# Mutations in a minibinder against MsrA

The target is bacterial peptide methionine sulfoxide reductase MsrA.

Target sequence: MLAGLLLLALPGANATGFSADAAAPDGVGVATFAGGCFWCMEPPFDALEGVISTASGYTGGHLEDPSCEQVVTGRTGHYEVVQVVYDPAVVSYERLLHVYWRNIDLLDAGGQFCDRGEPYRTAVLHHDDEQRRLAEAALQRKTERFETGIATRILPAATFYEAEGYHQDHYRKNPIRYRYYRFTCGRDARLRELWGDEAGGCGSRRHPERWQWATDARGYAPKRLGVPLIFRDVRVLPWLSFVVTAG

Starting binder sequence: SPKIDADLLSEDERELIRAMLESGLFSEEQEAILRRLLSGEYTDDDLDRFVAGLSPEQREFIRNWFASR

Structure prediction before any mutation:
């Protein structure tokens, strides 16, 4: 005798965020970039005229609806990404690529700056054939410019899962914490080494005074640049400072 | 007018700013920037100068704050 209640499977119970097949409004572009910590990847795109919004999230892995804690284990296959919604009449995809490349370490296959592991690898995730063509052309030009093998991959877009709300607009919500983190990771110093005066893209017309101390030899504790705990749990305890002071 | 809405600041960031203001470790100019940050009346240039001007003792204060959280 059946129990008498039909249990319906909930289709799409784990709703996807901005996925590869989510339709953008007419006349709106969508671009997806993996460049390491998405806290650092939002500002250069938000600074561009014609960028409508940025959203930090996860994509490319096998776990549905992942949490930050799950992704940072490196076992989900997910990248940390920024998804850029833009007006293509004002800013081109090529312009977004130009900014993207100048904000990453394209030679690093193991992570980005102080953030190590699979979630922090670089990739351009294309949403259509035109984006793929342009991204591949940009990669080819980097191969000609940098003789060392380029670690950045060109991948098709996958299901996008928006990260937790406290990750969104982190640099606006936490301006001191963000700048302190960016300094201790040595991101700007490494970008300048790779790109010279081009580092940062459109926001780097001049070497601003605010980045000088990031390149100072005051990073006299090399462990600070390689501390893997900087992003483990920003909600609970900033283990960065505790781990750094114990080293 | 300032660009950043003070309502966007996280509670953790507000707590850090208050701790810095209460510590006595920061100059009058640094404290003025921190109060402007709380009100949303600062510039990016002010904030960049604030961070760039941190002394070793002030950096240690911030480091210890994050460690205790």
């Amino acid at each position: 005798m059946l129990a008498g209640l039909l249990l319906l499977a909930l289709p799409g119970a784990n709703a996807t965020g901005f996925s590869a097949d989510a339709a953008a409004p007419d006349g709106v572009g969508v671009a997806t970039f993996a460049g390491g910590c998405f806290w650092c990847m939002e500002p250069p795109f938000d600074a561009l005229e014609g960028v409508i919004s940025t959203a930090s999230g996860y994509t490319g892995g096998h776990l549905e609806d992942p949490s930050c804690e799950q992704v940072v284990t490196g076992r989900t296959g997910h990248y940390e990404v920024v998804q850029v919604v833009y007006d293509p009449a004002v800013v081109s995809y090529e312009r977004l690529l130009h900014v993207y490349w100048r904000n990453i370490d394209l030679l690093d296959a193991g992570g980005q700056f102080c953030d190590r592991g699979e979630p922090y690898r670089t990739a351009v995730l294309h949403h259509d054939d035109e984006q793929r063509r342009l991204a591949e052309a940009a990669l080819q030009r980097k191969t000609e410019r940098f003789e060392t093998g380029i670690a950045t991959r060109i991948l098709p877009a996958a299901t996008f899962y928006e990260a937790e709300g406290y990750h969104q607009d982190h640099y606006r919500k936490n301006p001191i914490r963000y700048r302190y983190y960016r300094f201790t990771c040595g991101r700007d110093a490494r970008l300048r080494e790779l790109w010279g005066d081009e580092a940062g893209g459109c926001g780097s017309r001049r070497h601003p005074e605010r980045w000088q101390w990031a390149t100072d030899a005051r990073g006299y504790a090399p462990k600070r640049l390689g501390v893997p705990l900087i992003f483990r749990d920003v909600r609970v305890l900033p283990w960065l400072s505790f781990v750094v002071t114990a080293g | 007018s300032p660009k950043i809405d003070a309502d966007l600041l996280s509670e953790d960031e507000r707590e850090l700013i208050r701790a810095m203001l209460e510590s006595g470790l920061f100059s009058e100019e640094q404290e003025a920037i921190l109060r402007r940050l709380l009100s949303g009346e600062y510039t990016d240039d002010d904030l960049d100068r604030f961070v760039a001007g941190l002394s070793p003792e002030q950096r240690e204060f911030i480091r210890n704050w994050f460690a205790s959280r």

All structures and binding outcomes here are computed predictions rather than measurements.

## N64D, F66L and A67R

For the N64D, F66L, A67R mutant, predicted affinity falls far below that of the starting design, the first baseline. Binder F66, in helix 4, originally rests against target R177 and Y180, while binder N64 and A67 make little contact. The mutant cannot be placed reliably, so the cause is unresolved.

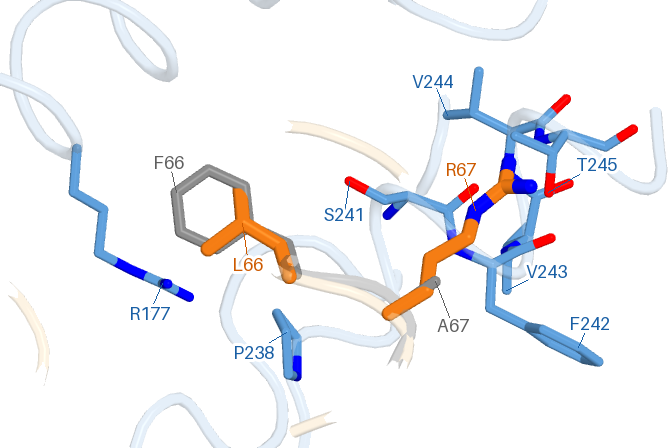
F66L and A67R overlaid on the baseline pose near target R177 and F242, with old side chains gray, new ones orange and target residues blue. Dashes in these pictures mark polar contacts in a single prediction; the description keeps to bonds found in a majority of the models.

## L37I, L47R, V51I and R63Q

Much weaker binding is computed for L37I, L47R, V51I and R63Q. In the baseline, binder L37, L47 and V51 together cover target P175, I176 and R179. The mutant has no dependable pose, but an arginine at binder position 47 plausibly spoils this nonpolar packing and repels target R179.

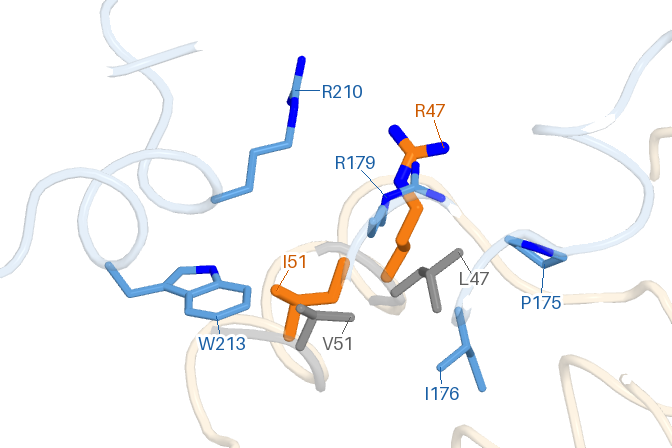
L47R and V51I overlaid near target P175, I176 and R179.

## I17N, Y42R, D48L and A52L

Together, I17N, Y42R, D48L and A52L appear to compromise predicted binding severely. No convincing complex emerges. Binder D48 had formed salt bridges with target R179 and R210, and binder I17 had met target I176, so losing either the charge or the hydrophobic contact could contribute.

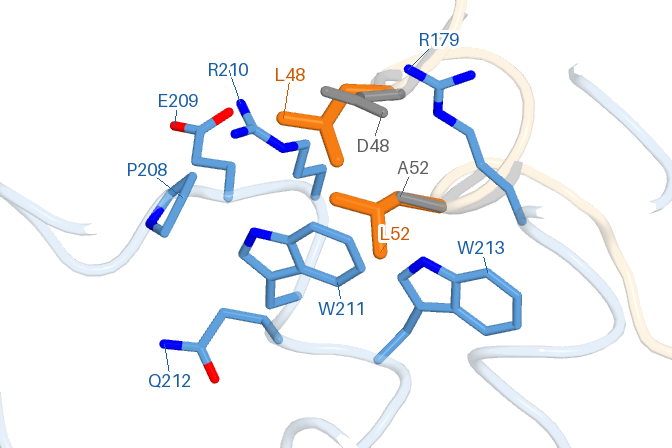
D48L and A52L overlaid near target R179, R210 and W213.

## L25K, R59L and R63L

With L25K, R59L and R63L, modelled affinity probably rises above the baseline. Binder R59 had only grazed the target, whereas L59 lies against target Y180 and W211 in a shifted pose. Binder R63 had sat near the like charge of target R224, whereas L63 meets target F242. Leucine may suit these aromatic surfaces better, though neither change is isolated. Binder position 25 has no stable contact before or after. This mutant becomes the baseline.

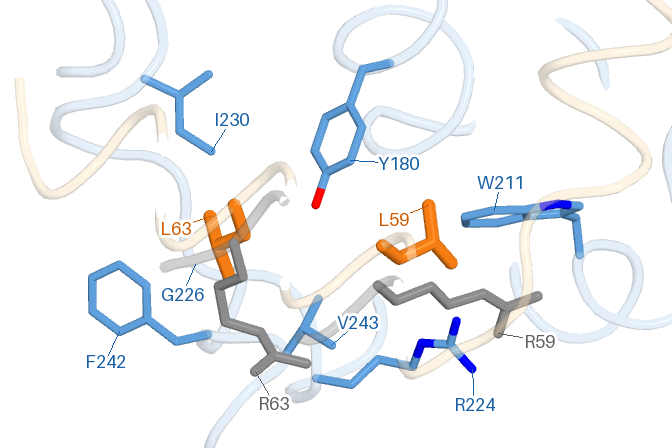
R59L and R63L with target Y180, W211, R224 and F242.

## D48S, E60Q and L63V

For D48S, E60Q and L63V, predicted affinity falls. At binder position 48, the salt bridge to target R179 becomes a hydrogen bond. The shorter binder V63 only skims target F242, and binder I62 leaves target Y180. Weaker charge pairing and looser packing may both matter.

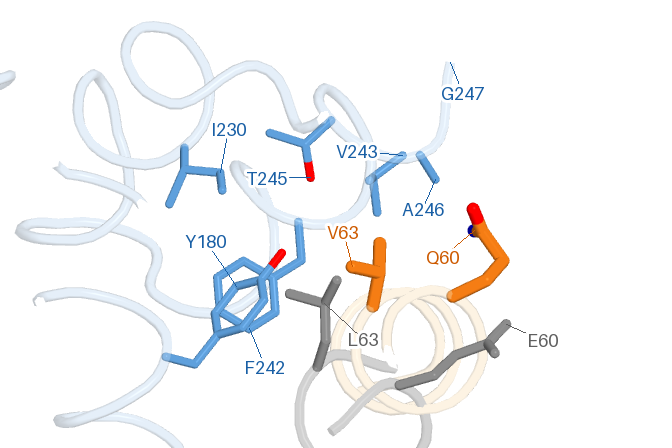
L63V and E60Q with target Y180, I230 and F242.

## S10E, E13K, I17E and A52L

Computed binding is far weaker with S10E, E13K, I17E and A52L. In the baseline, binder S10 hydrogen-bonds to target K173 and N174, and binder E13 to the backbone of target I176. Lysine cannot replace glutamate as a hydrogen-bond acceptor, and binder E17 would bring charge to a nonpolar contact. Either might explain why the pose becomes uncertain.

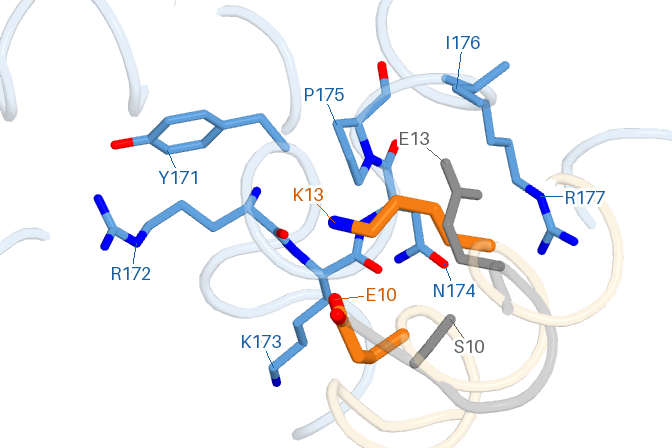
E13K and S10E overlaid near target K173, N174 and I176.

## I4W, L34F, A52Y and A67W

The mutations I4W, L34F, A52Y and A67W appear to weaken predicted binding. Binder W4 reaches target Y171 and R206, and binder Y52 meets target W211 and W213. However, the pose moves, separating binder L8 from target R172 and costing binder S10 hydrogen bonds to target K173 and N174. The new aromatic contacts seem not to repay these losses.

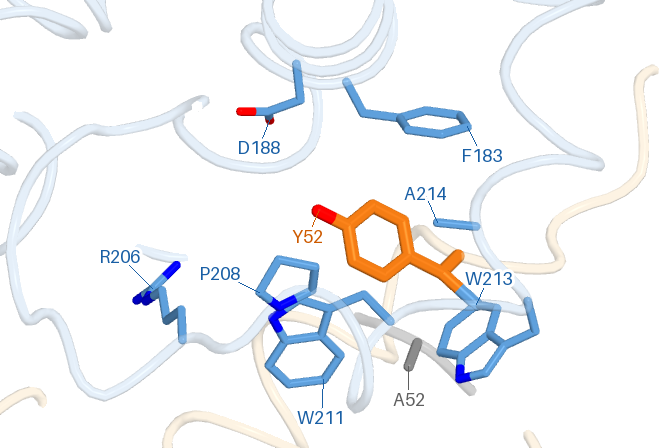
A52Y with target F183, W211 and W213.

## K3T, E13D, L63R and F66L

With K3T, E13D, L63R and F66L, modelled affinity probably sinks below the baseline. Binder D13 keeps the hydrogen bond to target I176 but, one methylene shorter, loses packing against target P175 and I176, a plausible cost. Binder position 63 also loses target F242. These losses come despite new contacts from binder L66 to target Y180 and from binder D12 to target R177.

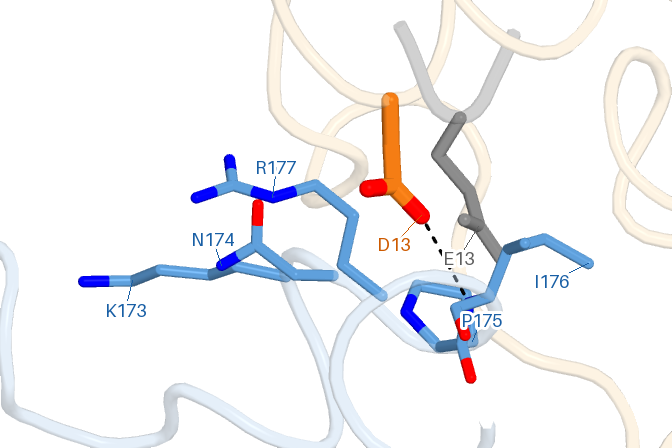
E13D with target N174, P175 and I176.

## L8D, A52S and L63R

For L8D, A52S and L63R, predicted affinity stays about level, and the baseline is retained. Binder D8 only brushes target R172 and K173, where leucine had packed, and binder S52 has no lasting contact. Binder position 63 exchanges target F242 for F231. These changes may be individually small or may offset one another.

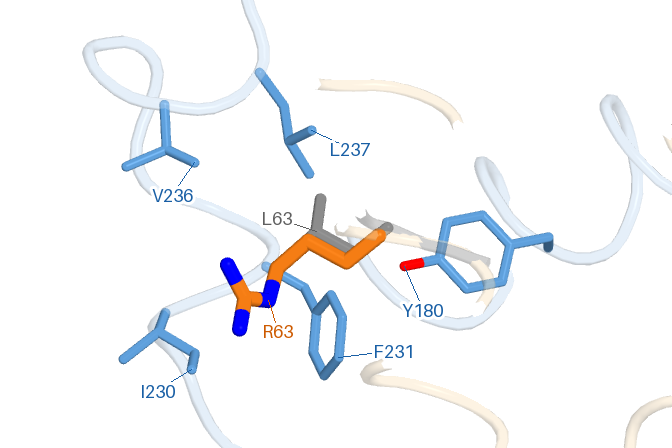
L63R near target Y180 and F231, with the old binder overlaid on the new pose.

## E13Q, A52Y and F66W

Much weaker binding is computed for E13Q, A52Y and F66W. Glutamine removes the charge of binder E13 beside the backbone of target I176, while the larger rings add bulk near target R210 and R177. Without a trustworthy pose, these possible causes cannot be separated.

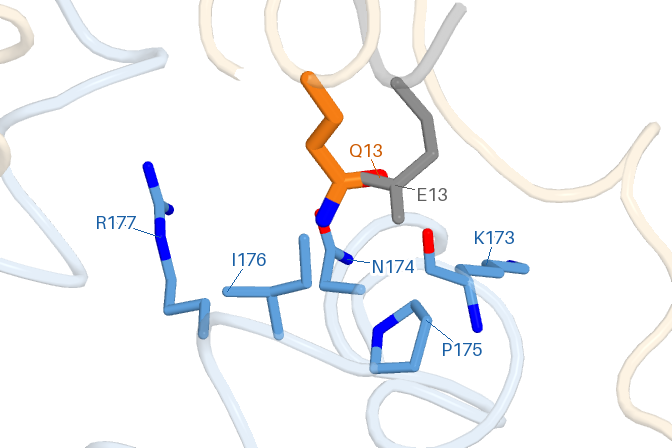
E13Q with target N174, I176 and R177.

## S1Y, S10H and E60Y

In the prediction, S1Y, S10H and E60Y appear to compromise binding. Binder Y1 loses serine's hydrogen bonds to target T54 and D169. Binder H10 keeps the backbone pairing with target K173 but lacks the hydrogen bond to target N174, and binder L8 leaves target R172. These losses may outweigh the new contact between binder Y60 and target L225.

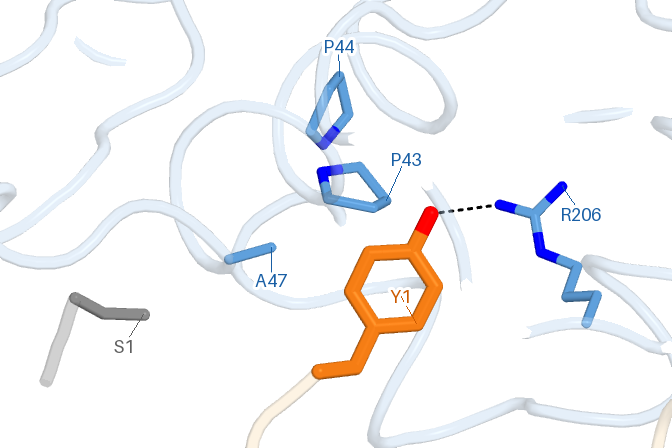
S1Y near target P43, P44 and R206, with the old binder overlaid.

## Y42A, A52S, L63R and F66L

With Y42A, A52S, L63R and F66L, modelled affinity probably rises above the baseline. Binder L66 contacts both target R177 and Y180, where the baseline's phenylalanine reached only R177. Binder A42 and S52 give up marginal contacts, and binder position 63 loses target F242. As the pose shifts, binder L16, L37 and L59 gain target R177, P175 and F183, respectively.

L63R and F66L also occurred in the weaker mutant containing E13D, so context matters. Keeping binder E13 and trimming binder Y42 may allow a closer fit, but neither effect is isolated. All four mutations enter the baseline.

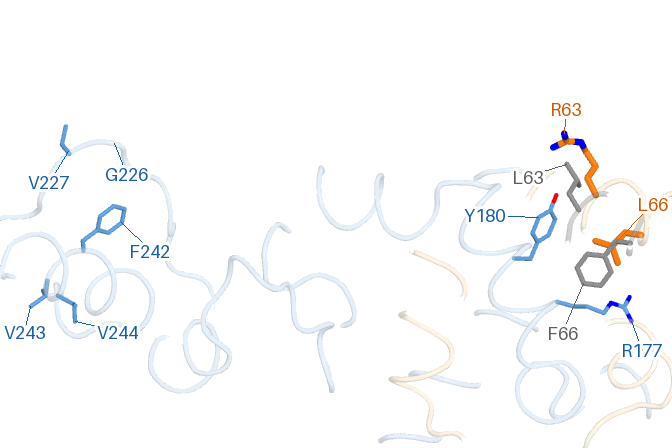
F66L and L63R with target R177, Y180 and F242.

## E13L, L37A, D44I and L59R

For E13L, L37A, D44I and L59R, predicted affinity falls steeply, and no reliable complex forms. The mutations remove the binder carboxylates that engaged the backbone of target I176 and the charge of target R179. They also replace leucines that covered target P175, I176, Y180 and F183, so several losses probably combine.

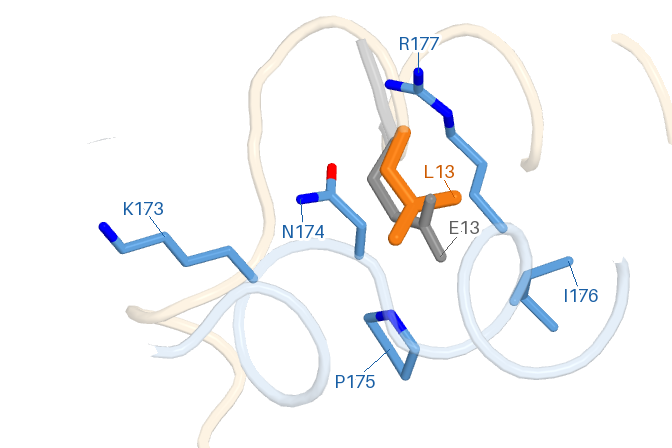
E13L overlaid near target N174, P175 and I176.

## L9D, L16M, D45E and R63Q

Weaker binding is computed for L9D, L16M, D45E and R63Q. Binder D9 loses leucine's contact with target P175, and its neighbours L8 and S10 lose contacts with target R172, K173 and N174. Binder M16 and Q63 find target I176 and I230, apparently too little to compensate. This suggests that binder L9 helps seat its loop.

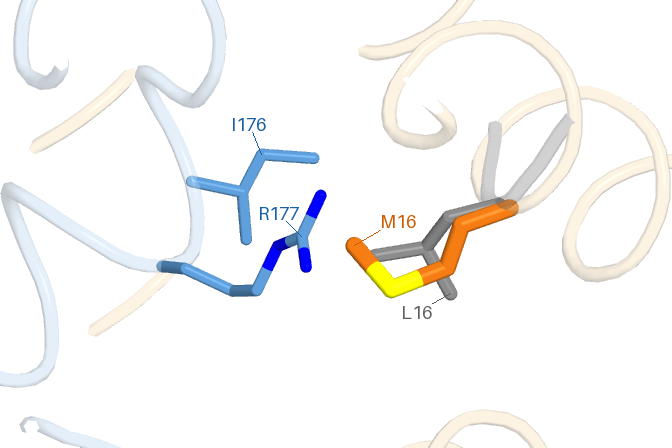
L16M near target I176 and R177, with the old binder overlaid.

## L8V, L9F, D45G and L66R

Together, L8V, L9F, D45G and L66R appear to impair predicted binding greatly. The pose is undetermined, but binder R66 would put positive charge beside target R177, where leucine had fitted. Reshaping the binder loop against target R172 and P175, or destabilizing binder helix 3 with glycine, could also contribute.

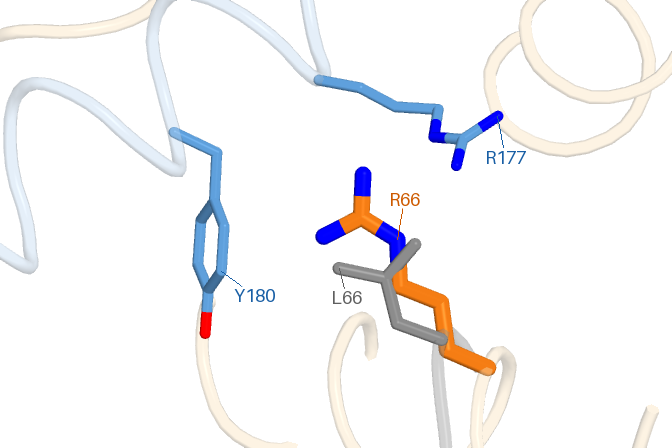
L66R overlaid near target R177 and Y180.

## S1P, L8D and D44E

With S1P, L8D and D44E, modelled affinity probably sinks below the baseline. Binder E44 keeps the charge but loses the salt bridge to target R179, and binder D8 scarcely reaches target R172. Binder position 1 has no stable contact either way. Since L8D appeared in a neutral mutant of an earlier baseline, D44E is the likelier cause.

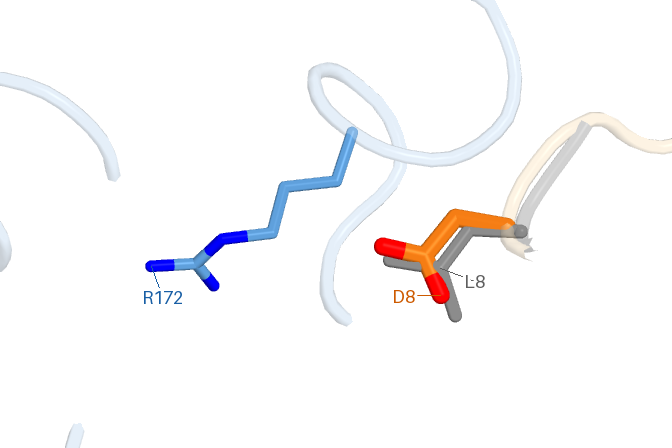
L8D near target R172, with the old binder overlaid.

## E13D, L34A and V51E

For E13D, L34A and V51E, predicted affinity drops sharply, leaving no credible pose. Shortening binder E13 may again cost packing, and binder E51 introduces charge where valine lay against target R179 and F183. Binder L34 had little target contact, though it may support the fold.

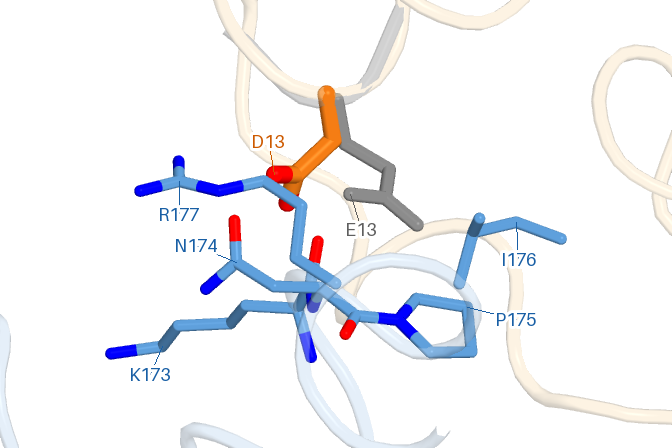
E13D overlaid near target P175, I176 and R177.

## The resulting design and what the target favors

The best design carries L25K, Y42A, A52S, R59L and F66L, with position 63 restored to arginine, and is predicted to bind far better than the start.

Final binder sequence: SPKIDADLLSEDERELIRAMLESGKFSEEQEAILRRLLSGEATDDDLDRFVSGLSPEQLEFIRNWLASR

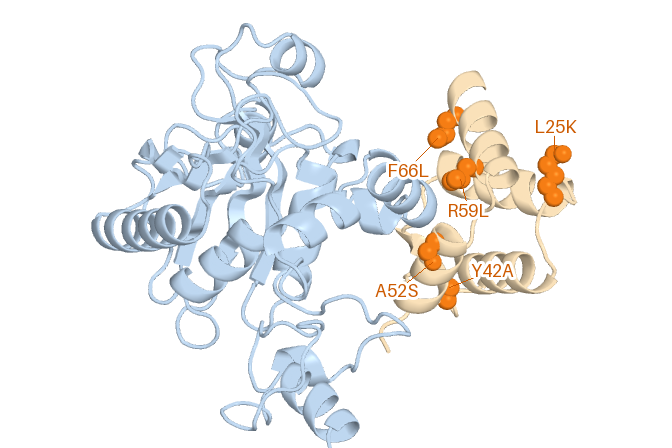
The final complex, with the target pale blue, the binder pale orange and side chains differing from the start as orange spheres.

Because mutations always come in groups, preferences at single positions are inferences. The predictions favor a binder that grips the largely helical target stretch from R172 to F183. Binder L8 and L9 supply nonpolar contacts to target R172 and P175, while binder S10 and E13 supply hydrogen bonds to target K173, N174 and I176. Every mutant replacing S10 or E13 fares worse.

Acidic side chains are favored opposite the target's arginines, with binder D12 at target R177 and binder D44 and D48 at target R179. Aliphatic side chains suit much of the rest: binder L37 and L47 around target P175, and binder V51, L59, I62 and L66 along the face bearing target Y180 and F183. The predictions disfavor putting charge into this nonpolar packing, changing the length of the acids at binder positions 13 and 44, and adding peripheral aromatic contacts at the expense of the binder's L8–S10 loop.